The target is a putative enzyme related to lactoylglutathione lyase, from Actinomycetes: MAHGRRFAFTKLLVGDLEAEVAFYSAVLGLVIKHRVSAGEGAEVILCATGHEEPSLVLLHRPHQARPEPGEAVLGFVVEDVEHAVRAAEGAGGVVRVAPKAVPQAGVTVAQVEDPDGHLVELLQHQ

The starting binder is a 66-residue minibinder: MPKFLEEVKEELKRLIKEKGAKTVLEAAKILFKIQERRGLTFEQYEKVYIELGNFDKIQEILKEVN

Computed backbone of the complex, before any changes:
């Protein structure tokens, strides 16, 4: 990284930190890199196994409501989108768009909400 | 399985039963708290995910307990 800029992290404001950590860990395989407490708030930094970046930072502030969906969409490539959708539902998420093949692009795509309503797009390559 | 993973798994099963956890979300939240209490390293978090903490493994554990 001698001269490059990197997309290092995305930070989400969350209402239920434990549920969000549980969702991204169980469904998408993110693991805790670090936990930081600051004042009355806390944040957890998650990464994919074997990688320190990019990371997903989940930030809880006690007085702040969870965000409305639709402003940003997190994207994850997964090996089995049908399985990932079922796992998302089982871990407190909601299916927004069922898996749909896009044969001309060689992918299958789905969209779910995490427990806080953040939009997550799941993509499987063929 | 390393001894710390066996200890985490046994504690998870005990707390699932004690708290009446029925869903993957509930069990995964319990696992998160166990890991926090134990002060695991990043490498240990990775091993916990692979062996215990992914959706399929948590489902298996829930079926064993319930």
């Amino acid at each position: 990284m001698a001269h490059g800029r990197r997309f290092a992290f995305t930070k989400l404001l969350v209402g239920d930190l434990e549920a969000e950590v549980a969702f991204y860990s169980a469904v998408l395989g993110l693991v805790i890199k670090h936990r930081v407490s600051a004042g009355e708030g806390a944040e957890v930094i998650l990464c994919a196994t074997g990688h320190e970046e990019p990371s997903l930072v989940l930030l809880h502030r006690p007085h702040q409501a969870r965000p409305e969906p639709g402003e940003a969409v997190l994207g994850f490539v997964v090996e089995d989108v049908e399985h990932a959708v079922r796992a998302a539902e089982g871990a407190g998420g909601v299916v927004r768009v069922a898996p749909k093949a896009v044969p001309q692009a060689g992918v299958t795509v789905a969209q779910v909400e995490d427990p806080d309503g953040h939009l997550v797009e799941l993509l499987q390559h063929q | 399985m390393p001894k710390f993973l066996e200890e985490v798994k046994e504690e998870l099963k005990r707390l699932i039963k004690e708290k009446g956890a029925k869903t993957v979300l509930e069990a995964a939240k319990i696992l998160f708290k166990i890991q926090e209490r134990r002060g695991l390293t990043f490498e240990q978090y990775e091993k916990v995910y692979i062996e215990l903490g992914n959706f399929d493994k948590i489902q298996e554990i829930l079926k064993e307990v319930n």

The site spans a helical patch of the target rich in small residues (Ala19, Ala22, Ala26, Ala87, Gly90, Ala91) and a strand carrying Val31, Ile32, Lys33 and Arg35. Binder helices 2, 3 and 4 face it. Nothing is assayed; all structures and effects on binding are computed. Each variant changes the running best, initially the starting binder, and only improvements carry forward.

## Variant 1

Lysine in place of Glu46, with serine in place of Asn54, is flagged for a predicted affinity gain. Position 46 stays against target Thr49 but loses its hydrogen bond to the Gly50 backbone, while loop position 54 still grazes target Ala26. Binder Phe42 gains contact with target Glu52. Removing a negative charge near that acidic residue may help. Both changes carry forward.

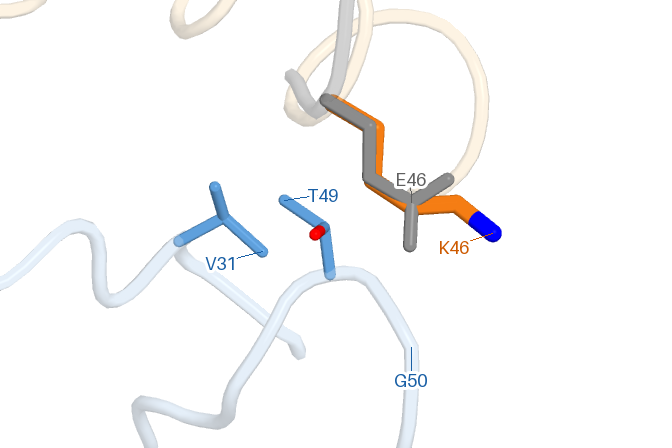
Lysine (orange) replaces Glu46 (gray) near target Val31, Thr49 and Gly50 (blue). The close-ups each come from a single predicted structure, whose polar contacts are dashed; the discussion ignores those that don't recur across predictions.

## Variant 2

With asparagine in place of Ala28 and leucine in place of Ser54, the variant is predicted to bind far less strongly than the running best. No reliable pose emerges. Binder Ala28 normally rests on target Ala22, where a larger polar group may not fit.

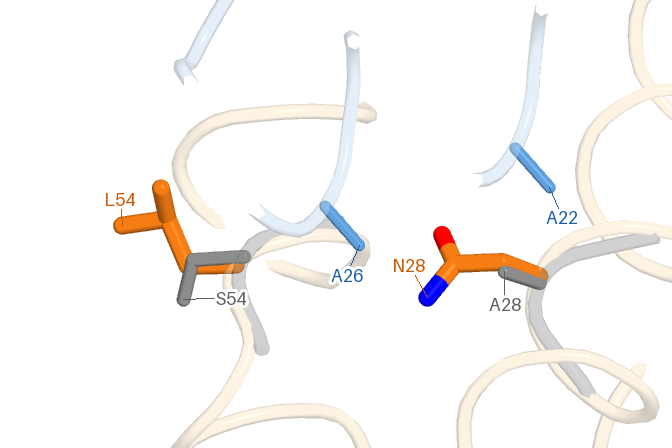
Asparagine 28 and leucine 54 are overlaid on the earlier pose beside target Ala22 and Ala26.

## Variant 3

Upon putting methionine in place of Tyr45 and phenylalanine in place of Gly53, the complex is expected to form far less readily. Position 45 keeps target Ile32, and the new ring presses on target Ser25, which glycine only brushed. Binder Glu36 loses its salt bridge to target Arg35, perhaps because added bulk shifts the binder.

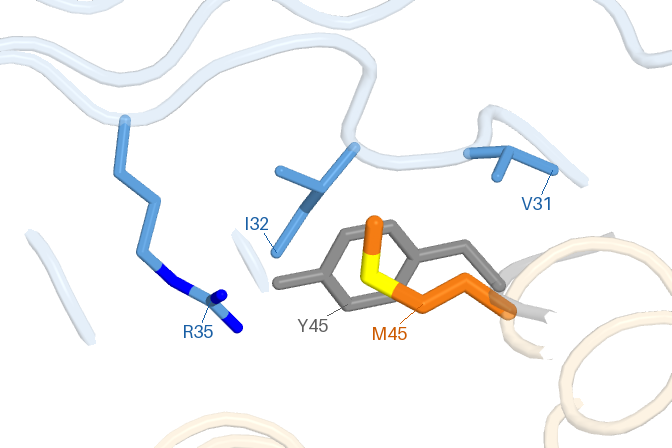
Methionine replaces Tyr45 near target Val31, Ile32 and Arg35.

## Variant 4

With isoleucine in place of Lys29 and aspartate in place of Phe42, modelled binding appears greatly diminished. Position 29 retains target Glu18 and Ala19. The ring at 42 covered target Val31, Ile32, Lys33, Cys47 and Glu52, whereas aspartate scarcely reaches Ile32 and Lys33. A short, charged group probably suits this partly nonpolar patch poorly.

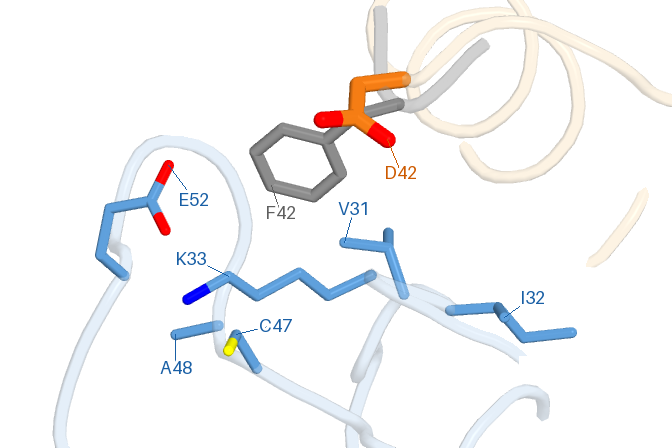
Aspartate replaces Phe42 near target Val31, Ile32, Lys33 and Cys47.

## Variant 5

Isoleucine in place of Leu25, with leucine in place of Phe55, appears highly detrimental to predicted binding. Position 25 keeps target Ala91 but loses Ala19; position 55 keeps target Ala87 but loses Gly90. Binder Asp56 also loses its hydrogen bond to target His83. Both replacements are hydrophobic, suggesting that shape matters here.

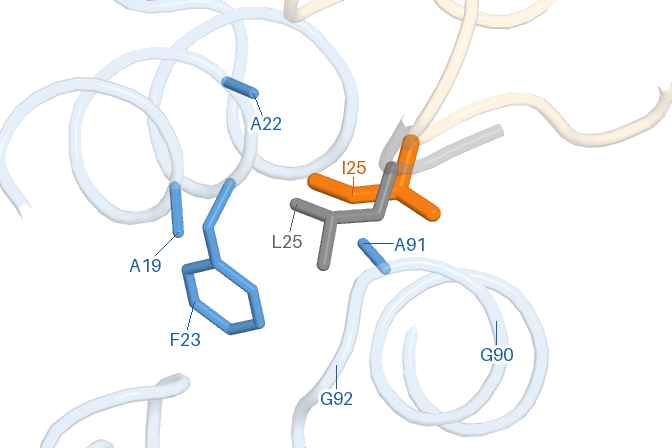
Isoleucine replaces Leu25 near target Ala19 and Ala91.

## Variant 6

Given leucine in place of Lys46 and alanine in place of Phe55, the target is expected to be bound worse than by the running best. Leucine adds contact with target Val31. Alanine preserves the backbone hydrogen bond to target Ala26 but gives up Ala87 and Gly90, a plausible cost of removing the ring.

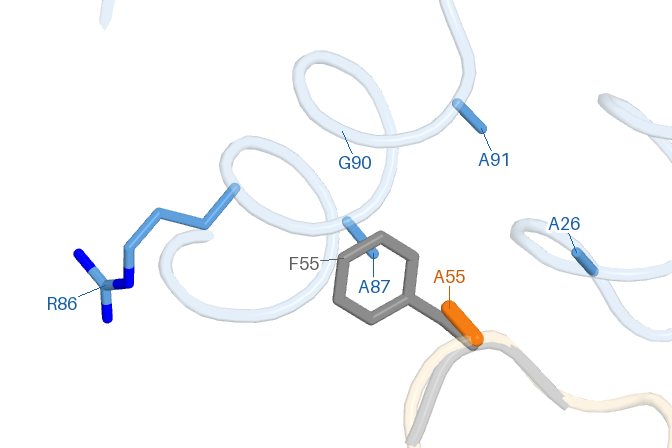
Alanine replaces Phe55 near target Ala26, Ala87 and Gly90.

## Variant 7

Glutamate in place of Leu25, with lysine in place of Ala28, is flagged for a large predicted affinity loss. The binder cannot be placed with confidence. The old side chains met target Ala19, Ala91 and Ala22, whose methyl groups would offer buried charges little compensation for lost water.

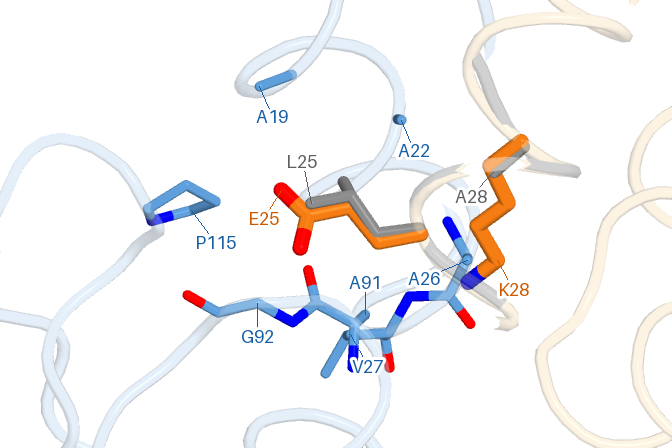
Glutamate 25 and lysine 28 are overlaid on the earlier pose near target Ala19, Ala22 and Ala91.

## Variant 8

With arginine in place of Phe32 and leucine in place of Ile58, computed binding is far weaker than for the running best, and the pose is uncertain. The ring lay against target Glu18, Val21, Ile32 and Val44, while position 58 only skimmed target Ala26. Arginine may be unwelcome on that largely nonpolar surface near target Arg35.

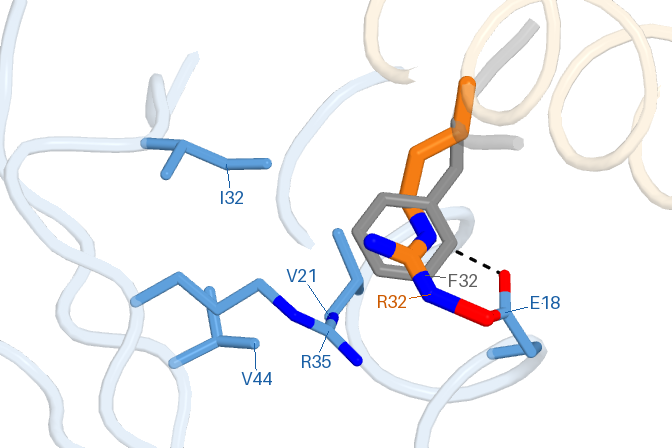
Arginine replaces Phe32 near target Val21, Ile32 and Arg35.

## Variant 9

Upon putting asparagine in place of both Phe32 and Tyr45, the complex is predicted to form more readily. Position 32 retains only target Ile32, and position 45 trades packing on that residue for a hydrogen bond to its backbone. Satisfying the strand's backbone may outweigh the lost packing, though neither change is tested alone. Both carry forward.

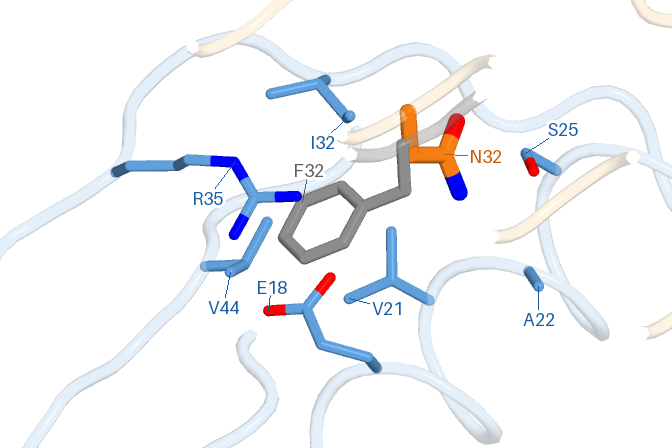
Asparagine replaces Phe32 near target Glu18, Val21, Ile32 and Val44.

## Variant 10

With glutamine in place of Lys46 and threonine in place of Phe55, predicted binding appears sharply diminished. There is no dependable pose to inspect. Lysine touched target Val31, and the ring covered target Ala87 and Gly90, which small, branched threonine probably cannot span.

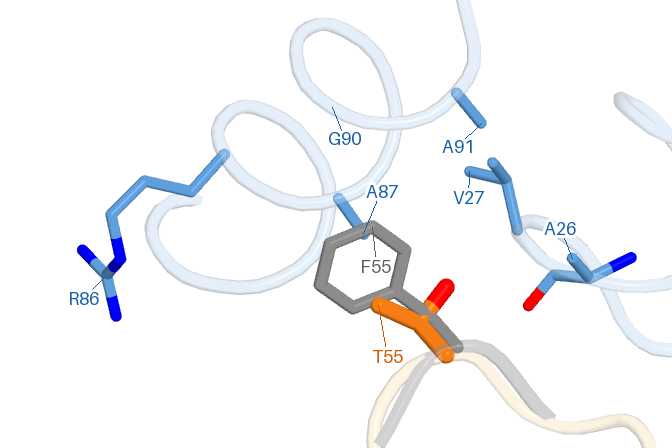
Threonine 55 is overlaid on the earlier pose near target Ala26, Ala87 and Gly90.

## Variant 11

Aspartate in place of Glu36, with isoleucine in place of Phe42, appears detrimental to modelled binding. The shorter acid keeps the salt bridge to target Arg35. Isoleucine touches target Lys33, Cys47 and Glu52 but loses Val31 and Ile32. Reduced coverage of the strand may explain the decline, despite contacts gained elsewhere.

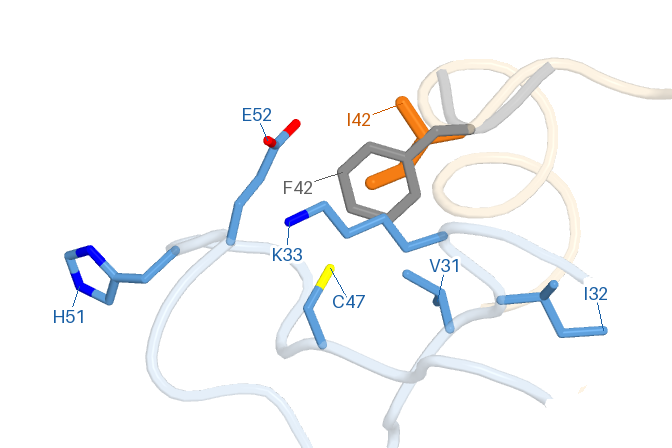
Isoleucine replaces Phe42 near target Val31, Ile32, Lys33 and Cys47.

## Variant 12

Given aspartate in place of Glu43 and glutamine in place of Tyr49, the target is expected to be bound better than by the running best. Position 43 has no stable target contact either way. Glutamine keeps tyrosine's contacts with target Gly29 and Val31, adds Ser25, Leu30 and Thr49, and hydrogen-bonds to the Ser25 backbone. A slimmer side chain may fit better here. Both changes carry forward.

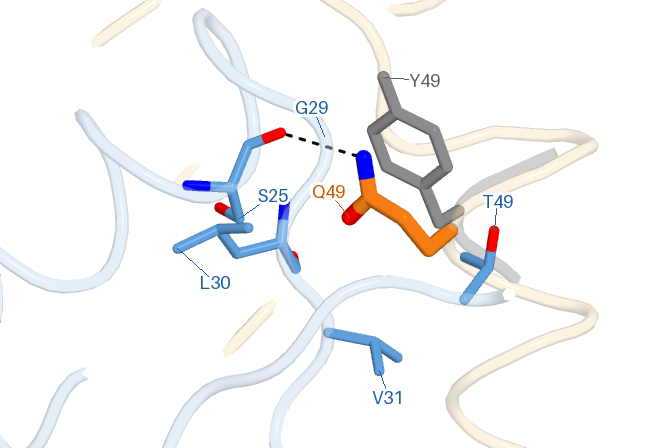
Glutamine replaces Tyr49 near target Ser25, Gly29, Leu30 and Val31.

## Variant 13

Histidine in place of Lys33, with alanine in place of Gln49, is flagged as leaving predicted affinity about the same. Histidine loses lysine's salt bridge to target Glu18. Alanine drops the bond to target Ser25 and only grazes Gly29 and Val31. The contacts do not explain this tolerance, and the running best stays.

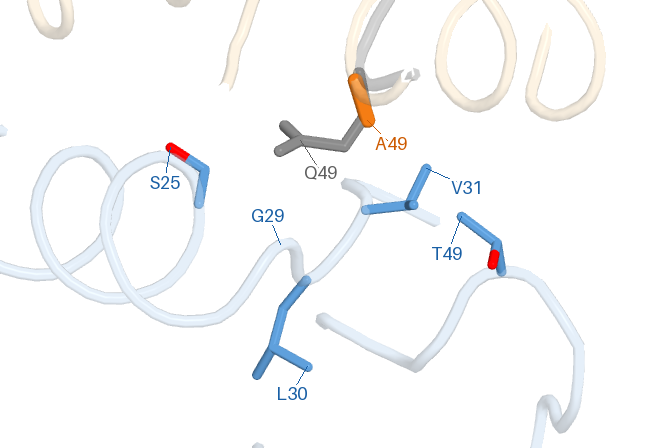
Alanine replaces Gln49 near target Ser25, Gly29 and Val31.

## Variant 14

With tyrosine in place of Gln49 and glutamate in place of Ile50, the variant is predicted to bind less strongly than the running best. Tyrosine keeps only target Gly29, and position 50 loses its faint touch on target Thr49. The ring again seems a poorer fit, although the new charge may contribute.

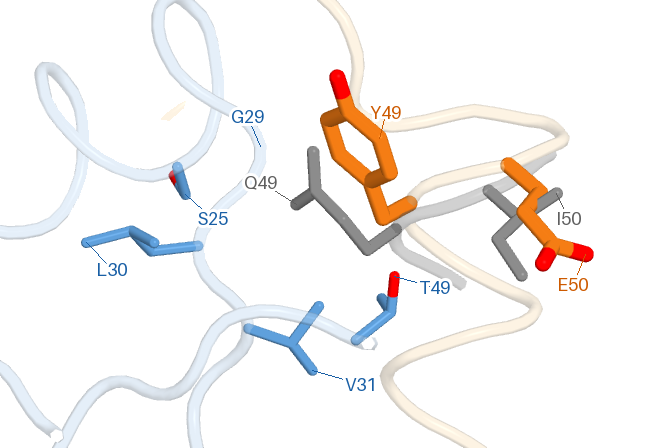
Tyrosine and glutamate replace Gln49 and Ile50 near target Gly29 and Thr49.

## Variant 15

Upon putting glutamate in place of Lys46 and asparagine in place of Gln49, the modelled complex forms less readily. Asparagine keeps the bond to target Ser25 but packs less widely, while glutamate regains the bond to target Gly50. Since alanine is tolerated at 49, the negative charge at 46 is the likelier cause.

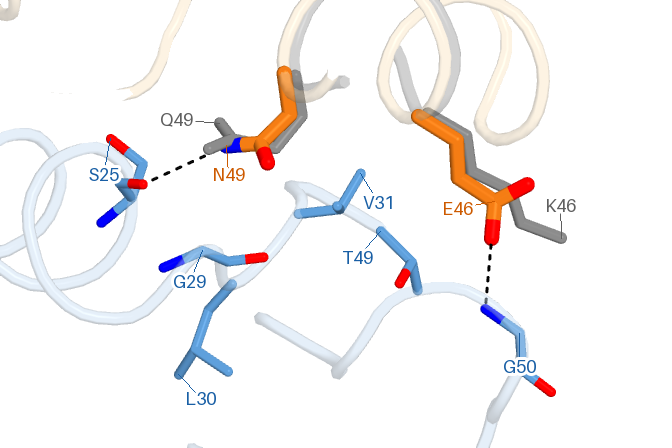
Asparagine and glutamate replace Gln49 and Lys46 near target Ser25, Val31 and Gly50.

## Variant 16

With tyrosine in place of Asn32 and histidine in place of Asp56, computed binding appears essentially unaffected. Tyrosine adds packing on target Glu18, Val21 and Val44 and a hydrogen bond to Arg35, while histidine loses the bond to target His83. The effects may cancel, or both may be small. Neither change is kept.

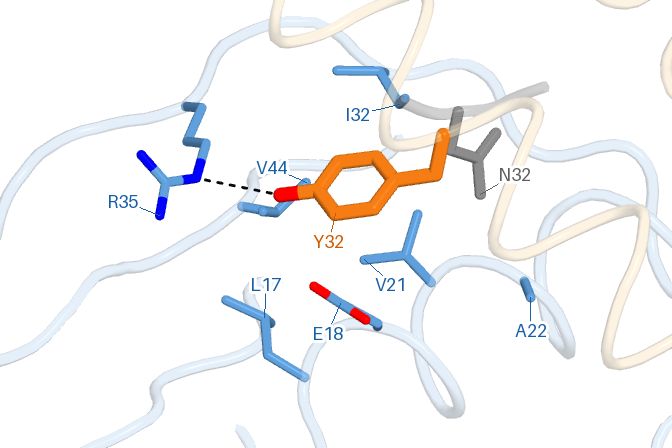
Tyrosine replaces Asn32 near target Glu18, Val21, Arg35 and Val44.

## Variant 17

Serine in place of Val24, with aspartate in place of Gln35, appears severely detrimental to predicted binding, and no trustworthy pose results. Valine only brushed target Ala26 and Gly90, and glutamine target Ile32, so the contacts explain little. The changes might destabilize binder helix 2.

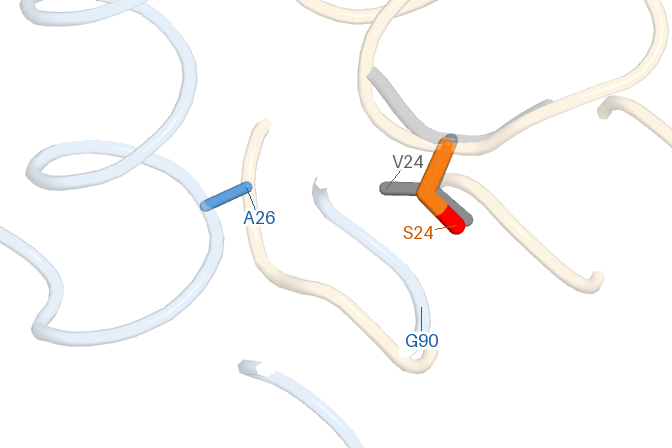
Serine 24 is overlaid on the earlier pose near target Ala26 and Gly90.

## Final design

Variant 12 is the best overall and is predicted to bind far better than the start. It carries Asn32, Asp43, Asn45, Lys46, Gln49 and Ser54: MPKFLEEVKEELKRLIKEKGAKTVLEAAKILNKIQERRGLTFDQNKKVQIELGSFDKIQEILKEVN

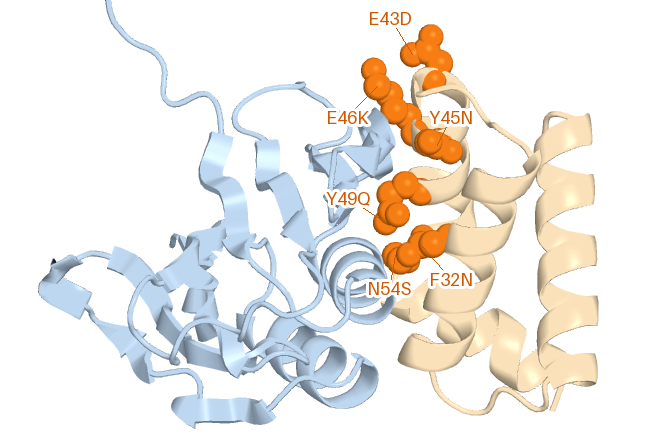
The final complex shows the target in pale blue and the binder in pale orange, with changed side chains as orange spheres.

## What the target wants

The changes come in pairs, so preferences at single positions are inferences. The predictions favor closely fitted nonpolar anchors: binder Leu25, Ala28 and Phe55 on the target's alanine-rich helices, and binder Phe42 across its strand.

Around these, they favor binder Asn45 bonding to the target's Ile32 backbone, lysine over glutamate at 46, and glutamine over tyrosine at 49, where alanine is also tolerated. Binder Glu36 pairs with target Arg35. Binder position 32 accepts asparagine or tyrosine, and the polar contacts of binder Lys33 and Asp56 seem negotiable.

The predictions disfavor charge at binder positions 25, 28, 32 and 42, reshaping Leu25, removing the rings at 42 or 55, and added bulk at 28 or 53. They also favor keeping binder Val24 and Gln35, however slight their contacts.